Student: The target is limonene-1,2-epoxide hydrolase from Tsukamurella.

Target sequence: MNNSPLWSPHDVAERFVEALGSGDFEIAEQLLAKDVVYTRTSWRTLRGRRAVSRNFRRHEHSRVQLHSVLISATADDAIALTERVTSLVYGPLRLQFWVCARFDVRDGRIVAWRDYFDFLDIAKAAARALAGAVYAPVRPELPRAAV

Starting minibinder: SKLSAEIFTVTVKAKDGTENTVNVIAIRREDEDGNRIYIFVFLEDDGFPIGMKLVVLDKNDNVIDSADLAQGDEDSEEEVEEAKKEVIEELKKQ

Predicted structure:
């Protein structure tokens, strides 16, 4: 067995977002502490690994596909902050929005997870999805280098 | 093919008999087949979101498809489902 150190908050958060975005929900669940607390801004808090996992594992067999692309991450030795784009895909419908998140990590596991997005962003994403005219890329547009 | 939005306020009963107010933002588009595709955003009376659902109604107001896009805690699920039913009944009256 490798004598690797515990994963840093950066590595834990990155792996967690990647696992959610690729549907590796068993991996995502294992990165949670048993007593994890998950809060989305203005939503009621979910407490415990089972409740949090139930929430995202609903996509395991759902016709609504969850996609997530990590855009950036920064961390200290206890907290990771991430920026990602999340898409909910149902047939031609794509509801896409930005999420900032905070992960408090202890002993290589997420003990607190806070997603930050406001309601107007969700409403705009819903309207854009329904318009059907915009097949935006999963990732946000990035500045292009001059060539 | 018109994109529009409407807000509904409905009253639903919780398990304990308590009446709760749910505000529902209904954003819709009519597709090429005449179906109305809705995204409903369910809010408690203090503005907290408790659910988001996709519902498709055909030209005769039958629900022909639905999906859960976002969900709150387990206790909110029944409240959201009841609010969805109330909104659909209001839409049928239009």
């Amino acid at each position: 067995m490798n004598n690797s150190p515990l994963w840093s908050p950066h590595d834990v958060a990155e792996r967690f977002v990647e696992a959610l975005g690729s549907g590796d929900f068993e991996i995502a669940e294992q990165l949670l502490a048993k007593d994890v607390v998950y809060t989305r801004t203005s939503w009621r808090t979910l407490r415990g690994r089972r409740a949090v996992s139930r929430n995202f594992r609903r996509h395991e067999h759902s016709r609504v596909q969850l996609h997530s692309v990590l855009i950036s991450a920064t961390a200290d030795d206890a907290i990771a902050l991430t920026e990602r784009v999340t898409s909910l895909v149902y047939g031609p419908l794509r509801l896409q929005f930005w999420v900032c998140a905070r992960f408090d990590v202890r002993d290589g596991r997420i003990v607190a997870w806070r997603d930050y997005f406001d309601f107007l962003d969700i409403a705009k994403a819903a309207a854009r999805a329904l318009a059907g005219a915009v097949y935006a890329p999963v990732r946000p547009e990035l500045p292009r280098a001059a060539v | 093919s018109k994109l529009s939005a409407e807000i509904f306020t409905v009253t639903v009963k919780a398990k304990d008999g308590t009446e709760n107010t749910v505000n529902v933002i209904a954003i819709r588009r009519e597709d090429e087949d005449g179906n109305r595709i809705y995204i409903f955003v369910f809010l408690e009376d203090d503005g907290f979101p408790i659910g988001m659902k996709l519902v498709v109604l055909d030209k005769n107001d039958n629900v022909i498809d639905s999906a859960d896009l976002a969900q709150g805690d387990e206790d909110s699920e029944e409240e959201v489902e009841e609010a969805k039913k109330e909104v659909i009944e209001e839409l049928k009256k239009q």

Tutor: All structures and binding effects here are model predictions, so experiments might show something different.

Student: Binder Leu3, in strand 1, rests against target Ala127 and Leu130. Say what Leu3→Tyr does to the interaction.

Tutor: It loosens the predicted interaction. Tyrosine keeps both partners and adds target Ala131, but other contacts go, including binder Ile37 with target Leu130. The larger ring may disturb the neighboring packing.

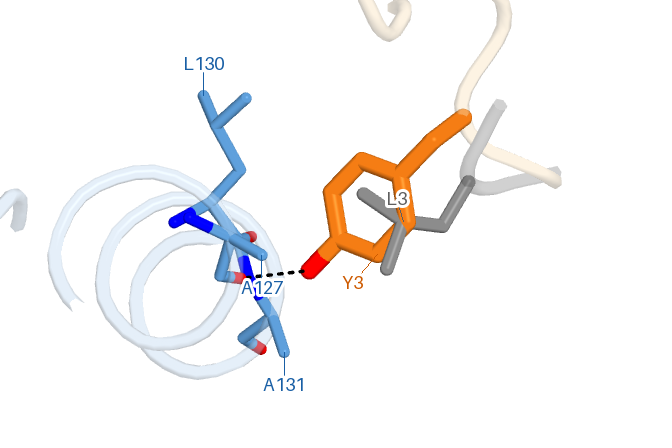
Leu3→Tyr beside target Ala127, Leu130 and Ala131, with the old side chain gray, the new one orange and target residues blue. Throughout, dashed lines are the polar contacts of just the one model drawn; only those that persist from model to model count as bonds in the text.

Student: In binder strand 5, Asp68 grazes target Val64 and Leu69 sits against it. Does Asp68→Tyr/Leu69→Trp bind less well than the starting design?

Tutor: Yes, far less well in the prediction. The binder cannot be placed reliably, so its new contacts are unknown. Two adjacent aromatics may be too bulky, though neither can be blamed alone.

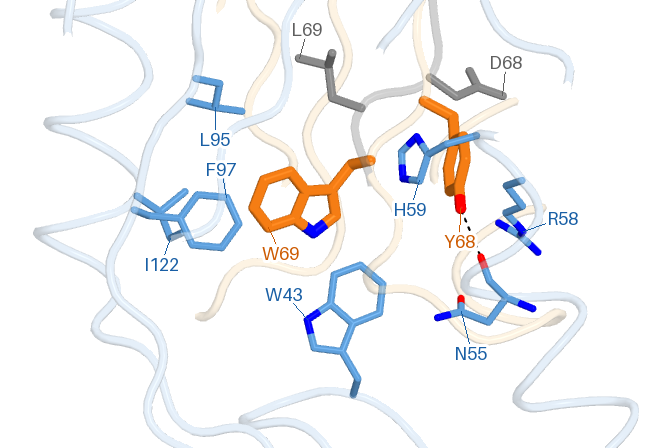
Asp68→Tyr/Leu69→Trp, with target residues including Trp43, His59, Leu95 and Phe97.

Student: I only have budget for variants that improve binding. Binder Leu43, in strand 3, touches target Phe119. Does Leu43→Val qualify?

Tutor: It doesn't; predicted binding is flat. The shorter valine has no lasting contact with the target, which suggests this touch on Phe119 is dispensable.

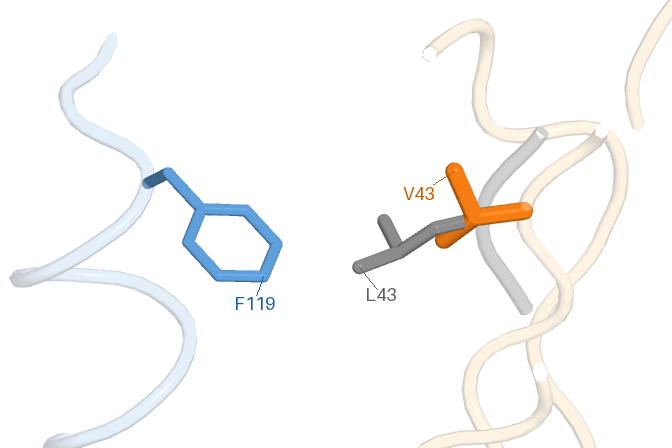
Leu43→Val beside target Phe119.

Student: Binder Gln71, in strand 5, makes backbone hydrogen bonds with target Arg40 and Asn55 and leans on Arg58. If I introduce Gln71→Pro, does binding go down?

Tutor: No, it is predicted to hold steady. Proline still meets Arg58, but the hydrogen bonds go, as does binder Glu77's salt bridge to target Arg54. The contacts don't explain why this costs so little.

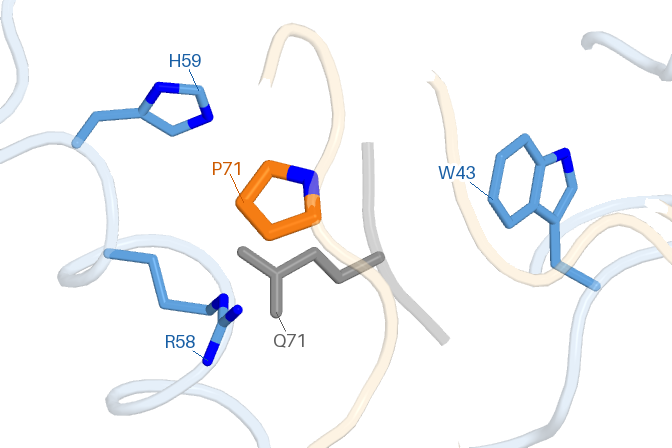
Gln71→Pro near target Trp43, Arg58 and His59.

Student: Binder Arg28, in strand 2, only brushes target Leu130. What does Arg28→Gln do to the interaction?

Tutor: It weakens the modelled interaction. Glutamine brushes Leu130 too, while binder Gln71 loses its backbone hydrogen bond to target Asn55. The effect may be indirect, since the local contacts offer no explanation.

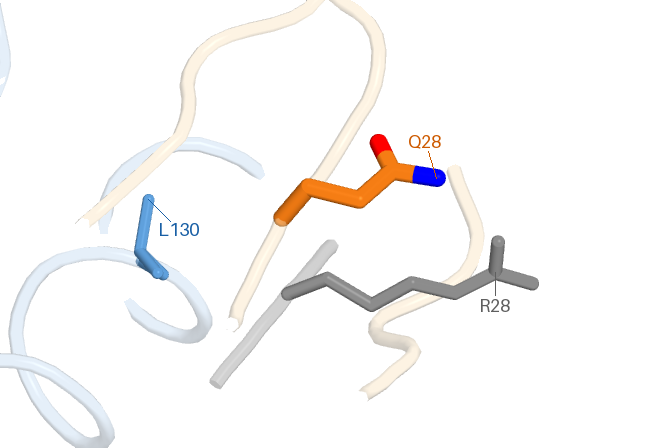
Arg28→Gln beside target Leu130.

Student: Binder Glu74, in helix 1, lies against target Arg54 and forms a salt bridge with it. With the strand 3 valine added, does Leu43→Val/Glu74→Tyr bind less well than the start?

Tutor: No, about as well, by prediction. Valine again lets go of target Phe119, and tyrosine lies against Arg54 without the salt bridge. An aromatic ring can pair favorably with arginine, which may compensate.

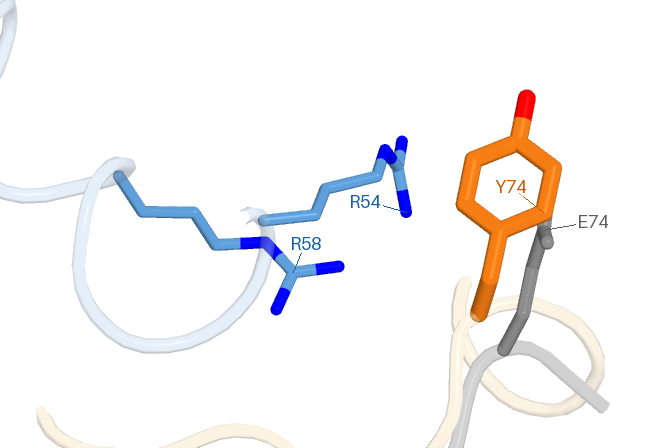
Glu74→Tyr near target Arg54 and Arg58.

Student: Binder Asn35, in strand 3, and Asp46, in a loop, have no stable target contact. Does Asn35→Thr/Asp46→Glu earn a place in my budget?

Tutor: It does; predicted binding goes up, and this becomes the best design so far. Neither new residue engages the target steadily, so contacts don't explain the gain. Threonine generally suits strands, but the two effects cannot be separated.

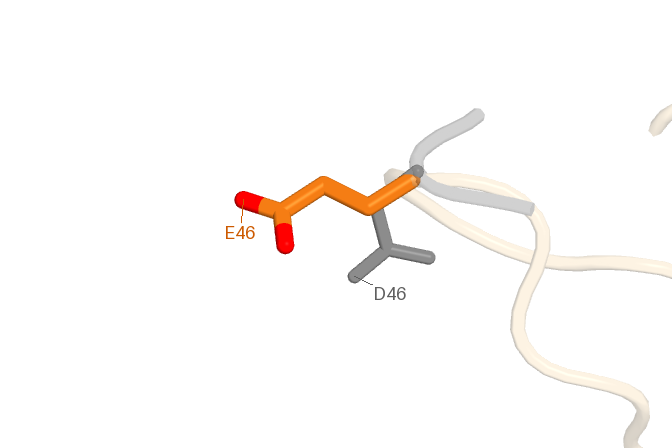
Asp46→Glu, with no target residue close enough to draw.

Student: Binder Val10, in strand 1, has no regular target partner, while Glu44, in strand 3, forms a salt bridge with target Arg44. If I add Val10→Phe/Glu44→Asp, does binding go down?

Tutor: Yes, it is predicted to drop. Aspartate keeps the bridge and phenylalanine finds no steady partner. Binder Gln71 gains a hydrogen bond to target Arg58, but binder Glu74 loses a bridge to target Arg50. Either the added bulk or the shorter acid might shift the binder.

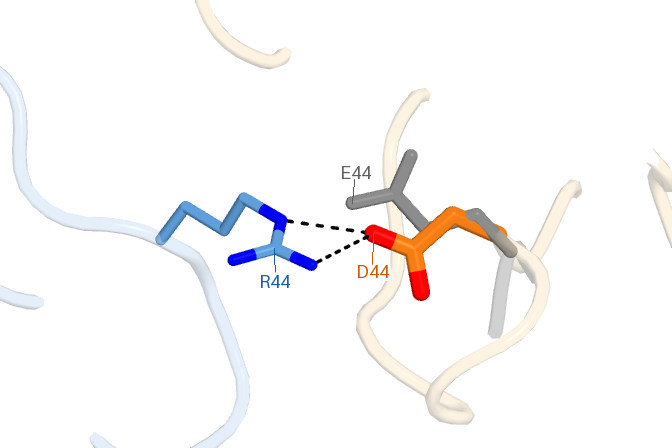
Glu44→Asp beside target Arg44.

Student: Binder Gln71 still contacts target Arg40, Asn55 and Arg58. Say what Gln71→Pro does in the best design so far.

Tutor: Nothing notable; the predicted interaction holds, and glutamine stays. Proline keeps only Arg58. Elsewhere, binder Ser66 gains a backbone hydrogen bond to target Arg63 and binder Glu44 loses its salt bridge, among other shifts that may cancel out.

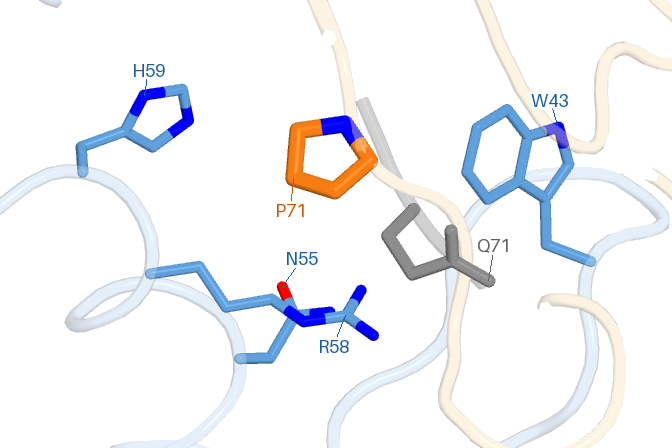
Gln71→Pro among target Trp43, Asn55, Arg58 and His59.

Student: Binder Pro49, in strand 4, nestles against target Ser42 and Trp43. Does the Pro49→Met variant bind less well than the best design so far?

Tutor: No, it is predicted to bind better, and it is carried forward. Methionine keeps both partners, reaches target Phe119 and makes a backbone-to-backbone hydrogen bond with Ser42. Binder Phe48 also gains target Trp43 and Arg44. Proline has no backbone NH, so replacing it probably lets the strand pair with this target loop.

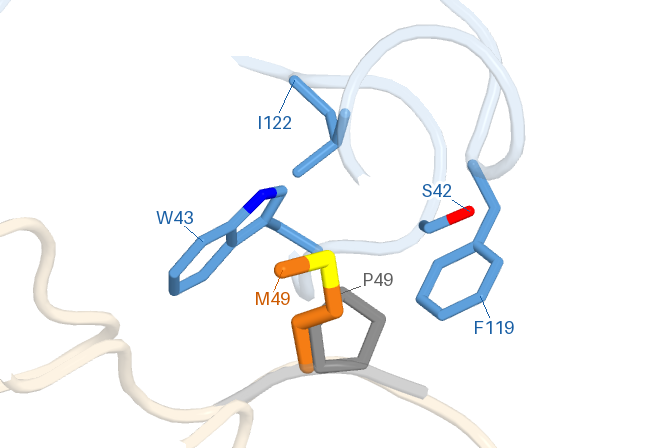
Pro49→Met with target Ser42, Trp43, Phe119 and Ile122.

Student: Binder Arg29, in strand 2, touches target Leu130 and hydrogen-bonds to the backbone of Leu130 and Ala133. Binder Leu69 now contacts target Val64 and Leu93. Does Arg29→Tyr/Leu69→Met qualify for my budget?

Tutor: It doesn't; computed binding is flat. Tyrosine gives up arginine's contacts for target Val134, while methionine meets target Val64, Leu88 and Leu95. These may be even trades, or one substitution may mask the other.

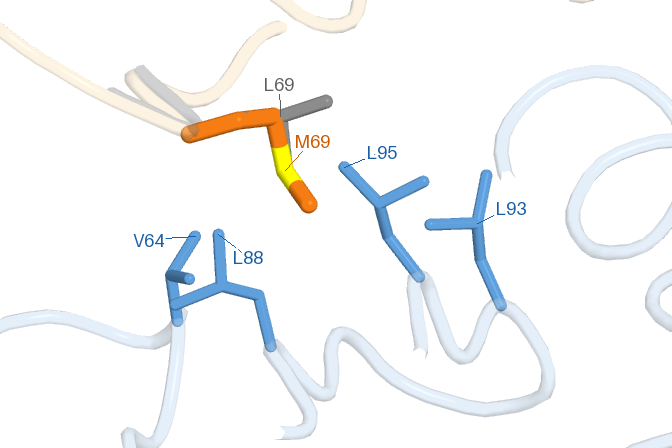
Leu69→Met among target Val64, Leu88, Leu93 and Leu95.

Student: Binder Phe48, in strand 4, lies across target Ser42, Trp43 and Arg44. So if I introduce Phe48→Tyr, does binding go down?

Tutor: No, it is expected to hold steady, and phenylalanine stays. Tyrosine covers the same residues, and binder Gln71 gains a hydrogen bond to target Arg58. The ring seems to do the work, with little help from the hydroxyl.

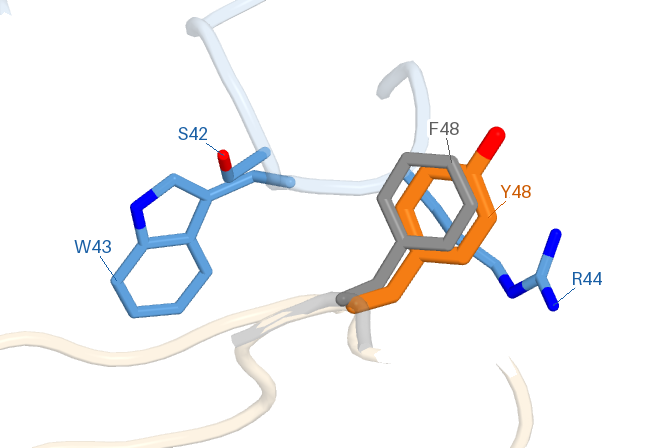
Phe48→Tyr against target Ser42, Trp43 and Arg44.

Student: Return to binder Arg29, with its hydrogen bonds to target Leu130 and Ala133. Say what Arg29→Leu does to the interaction.

Tutor: It tightens the predicted interaction and is kept. Leucine loses the hydrogen bonds but fits against both target Leu130 and Val134, whereas tyrosine reaches only Val134. Binder Leu3 also picks up target Ala127, and binder Gln71 bonds to target Arg58. This nonpolar patch probably suits a compact, oily side chain better than a charged one.

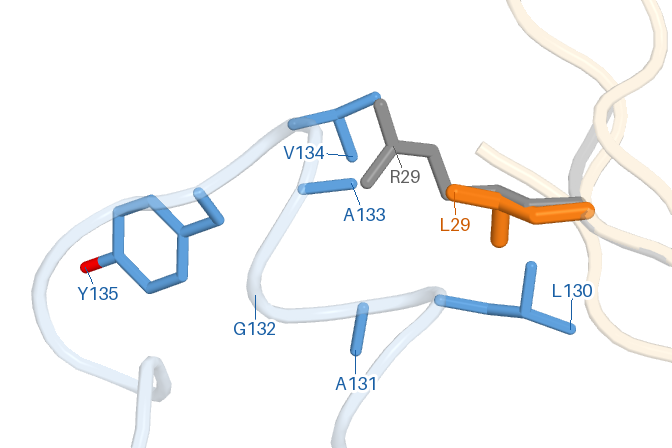
Arg29→Leu beside the target stretch from Leu130 to Tyr135.

Student: Binder Met49 now touches target Ser42 and Trp43 and keeps its backbone bond. Does Met49→Ile bind less well?

Tutor: No, just as well in the model, so methionine stays. Isoleucine preserves those contacts and the hydrogen bond, supporting the idea that an available backbone NH matters more here than the exact hydrophobic side chain.

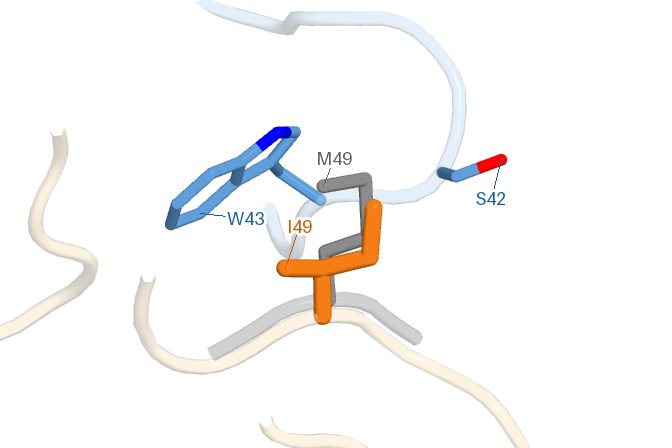
Met49→Ile beside target Ser42 and Trp43.

Student: Binder Val41, in strand 3, currently has no firm target contact, and binder Asp73, in a loop, skims target Leu46. Is Val41→Leu/Asp73→Glu worth my budget?

Tutor: It is; predicted binding rises, and both are carried forward. Leucine reaches target Phe119, glutamate settles against target Arg44 and Leu46, and binder Met52 regains target Leu95. Each side chain is one carbon longer and plausibly closes a gap, though their shares of the gain are unknown.

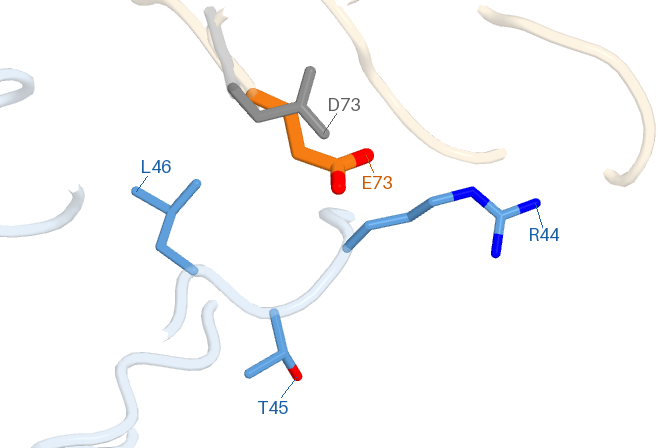
Asp73→Glu near target Arg44, Thr45 and Leu46.

Student: Binder Ile50, in strand 4, just grazes target Trp43, and binder Leu69 still meets target Val64 and Leu93. If I introduce Ile50→Asp/Leu69→Met, does binding go down?

Tutor: Yes, predicted binding drops, despite new contacts. Aspartate touches target Trp43 and forms a salt bridge with target Arg44 and a hydrogen bond to its backbone. Methionine meets target Val64, Leu88 and Tyr90, while binder Met49 loses its packing against target Ser42. Stripping water from aspartate may cost more than its bonds repay, but methionine could contribute too.

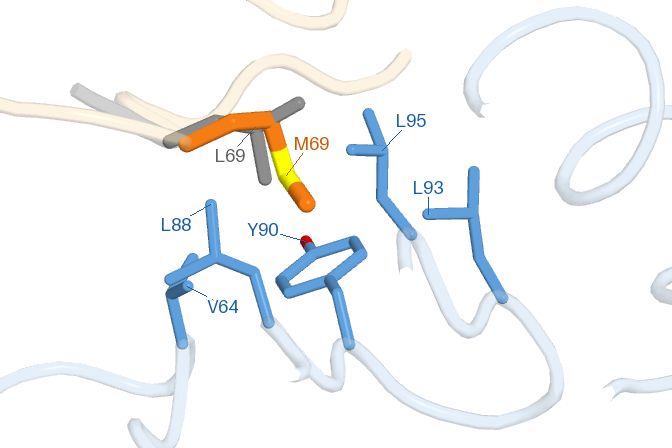
Leu69→Met with target Val64, Leu88, Tyr90, Leu93 and Leu95.

Student: And at that same contact with target Val64 and Leu93, what does Leu69→Gln alone do?

Tutor: It greatly loosens the predicted interaction. Glutamine only skims target His59, Val64 and Leu88. Among other shifts, binder Ala70 loses target Trp43 and binder Gln71 loses its bond to target Arg40. A polar amide probably fits poorly in this hydrophobic patch, unsettling the strand.

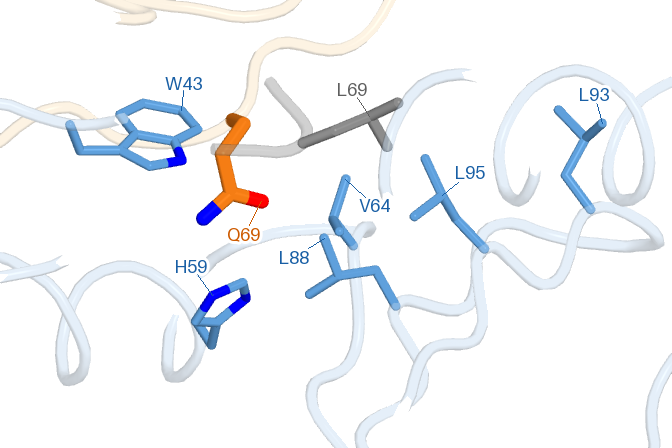
Leu69→Gln amid target residues including His59, Val64, Leu88 and Leu93.

Student: Which design comes out best overall?

Tutor: The one carrying Arg29→Leu/Asn35→Thr/Val41→Leu/Asp46→Glu/Pro49→Met/Asp73→Glu. It is predicted to bind far better than the start, with a confidently modelled interface.

Final sequence: SKLSAEIFTVTVKAKDGTENTVNVIAIRLEDEDGTRIYIFLFLEDEGFMIGMKLVVLDKNDNVIDSADLAQGEEDSEEEVEEAKKEVIEELKKQ

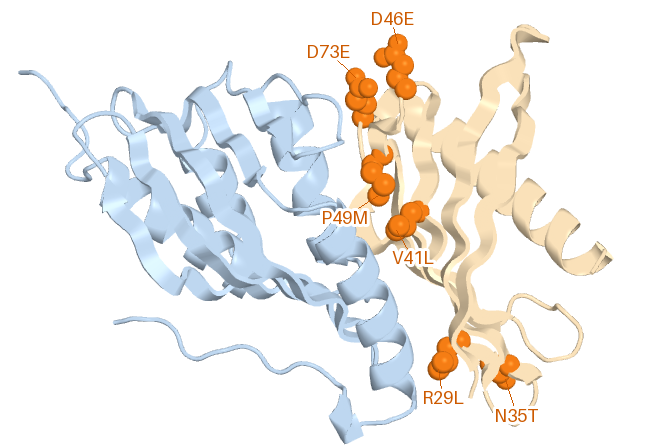
The whole final complex, with the target pale blue, the binder pale orange and side chains that differ from the start as orange spheres.

Student: So what does this target want from a binder?

Tutor: The predictions favor moderately sized hydrophobic side chains on the binder's strands: Leu69 against target Val64 and Leu93, and Leu3 and Leu29 around target Leu130. Along target Ser42 to Arg44, they favor a nonpolar residue with a free backbone NH at binder position 49, and accept either phenylalanine or tyrosine at 48. Binder Leu41 and Glu73 are favored as a pair, reaching target Phe119 and Leu46 respectively. So are binder Thr35 and Glu46, for unclear reasons.

Binder Glu44, Glu74 and Glu77 pair with the target's arginines, although some of those bridges appear expendable and an extra one guarantees nothing. The predictions argue against glutamine at binder position 69 or 28, tyrosine at 3 and proline at 49. They also disfavor Val10→Phe/Glu44→Asp, Ile50→Asp/Leu69→Met and, strongly, bulky aromatics at 68 and 69 together.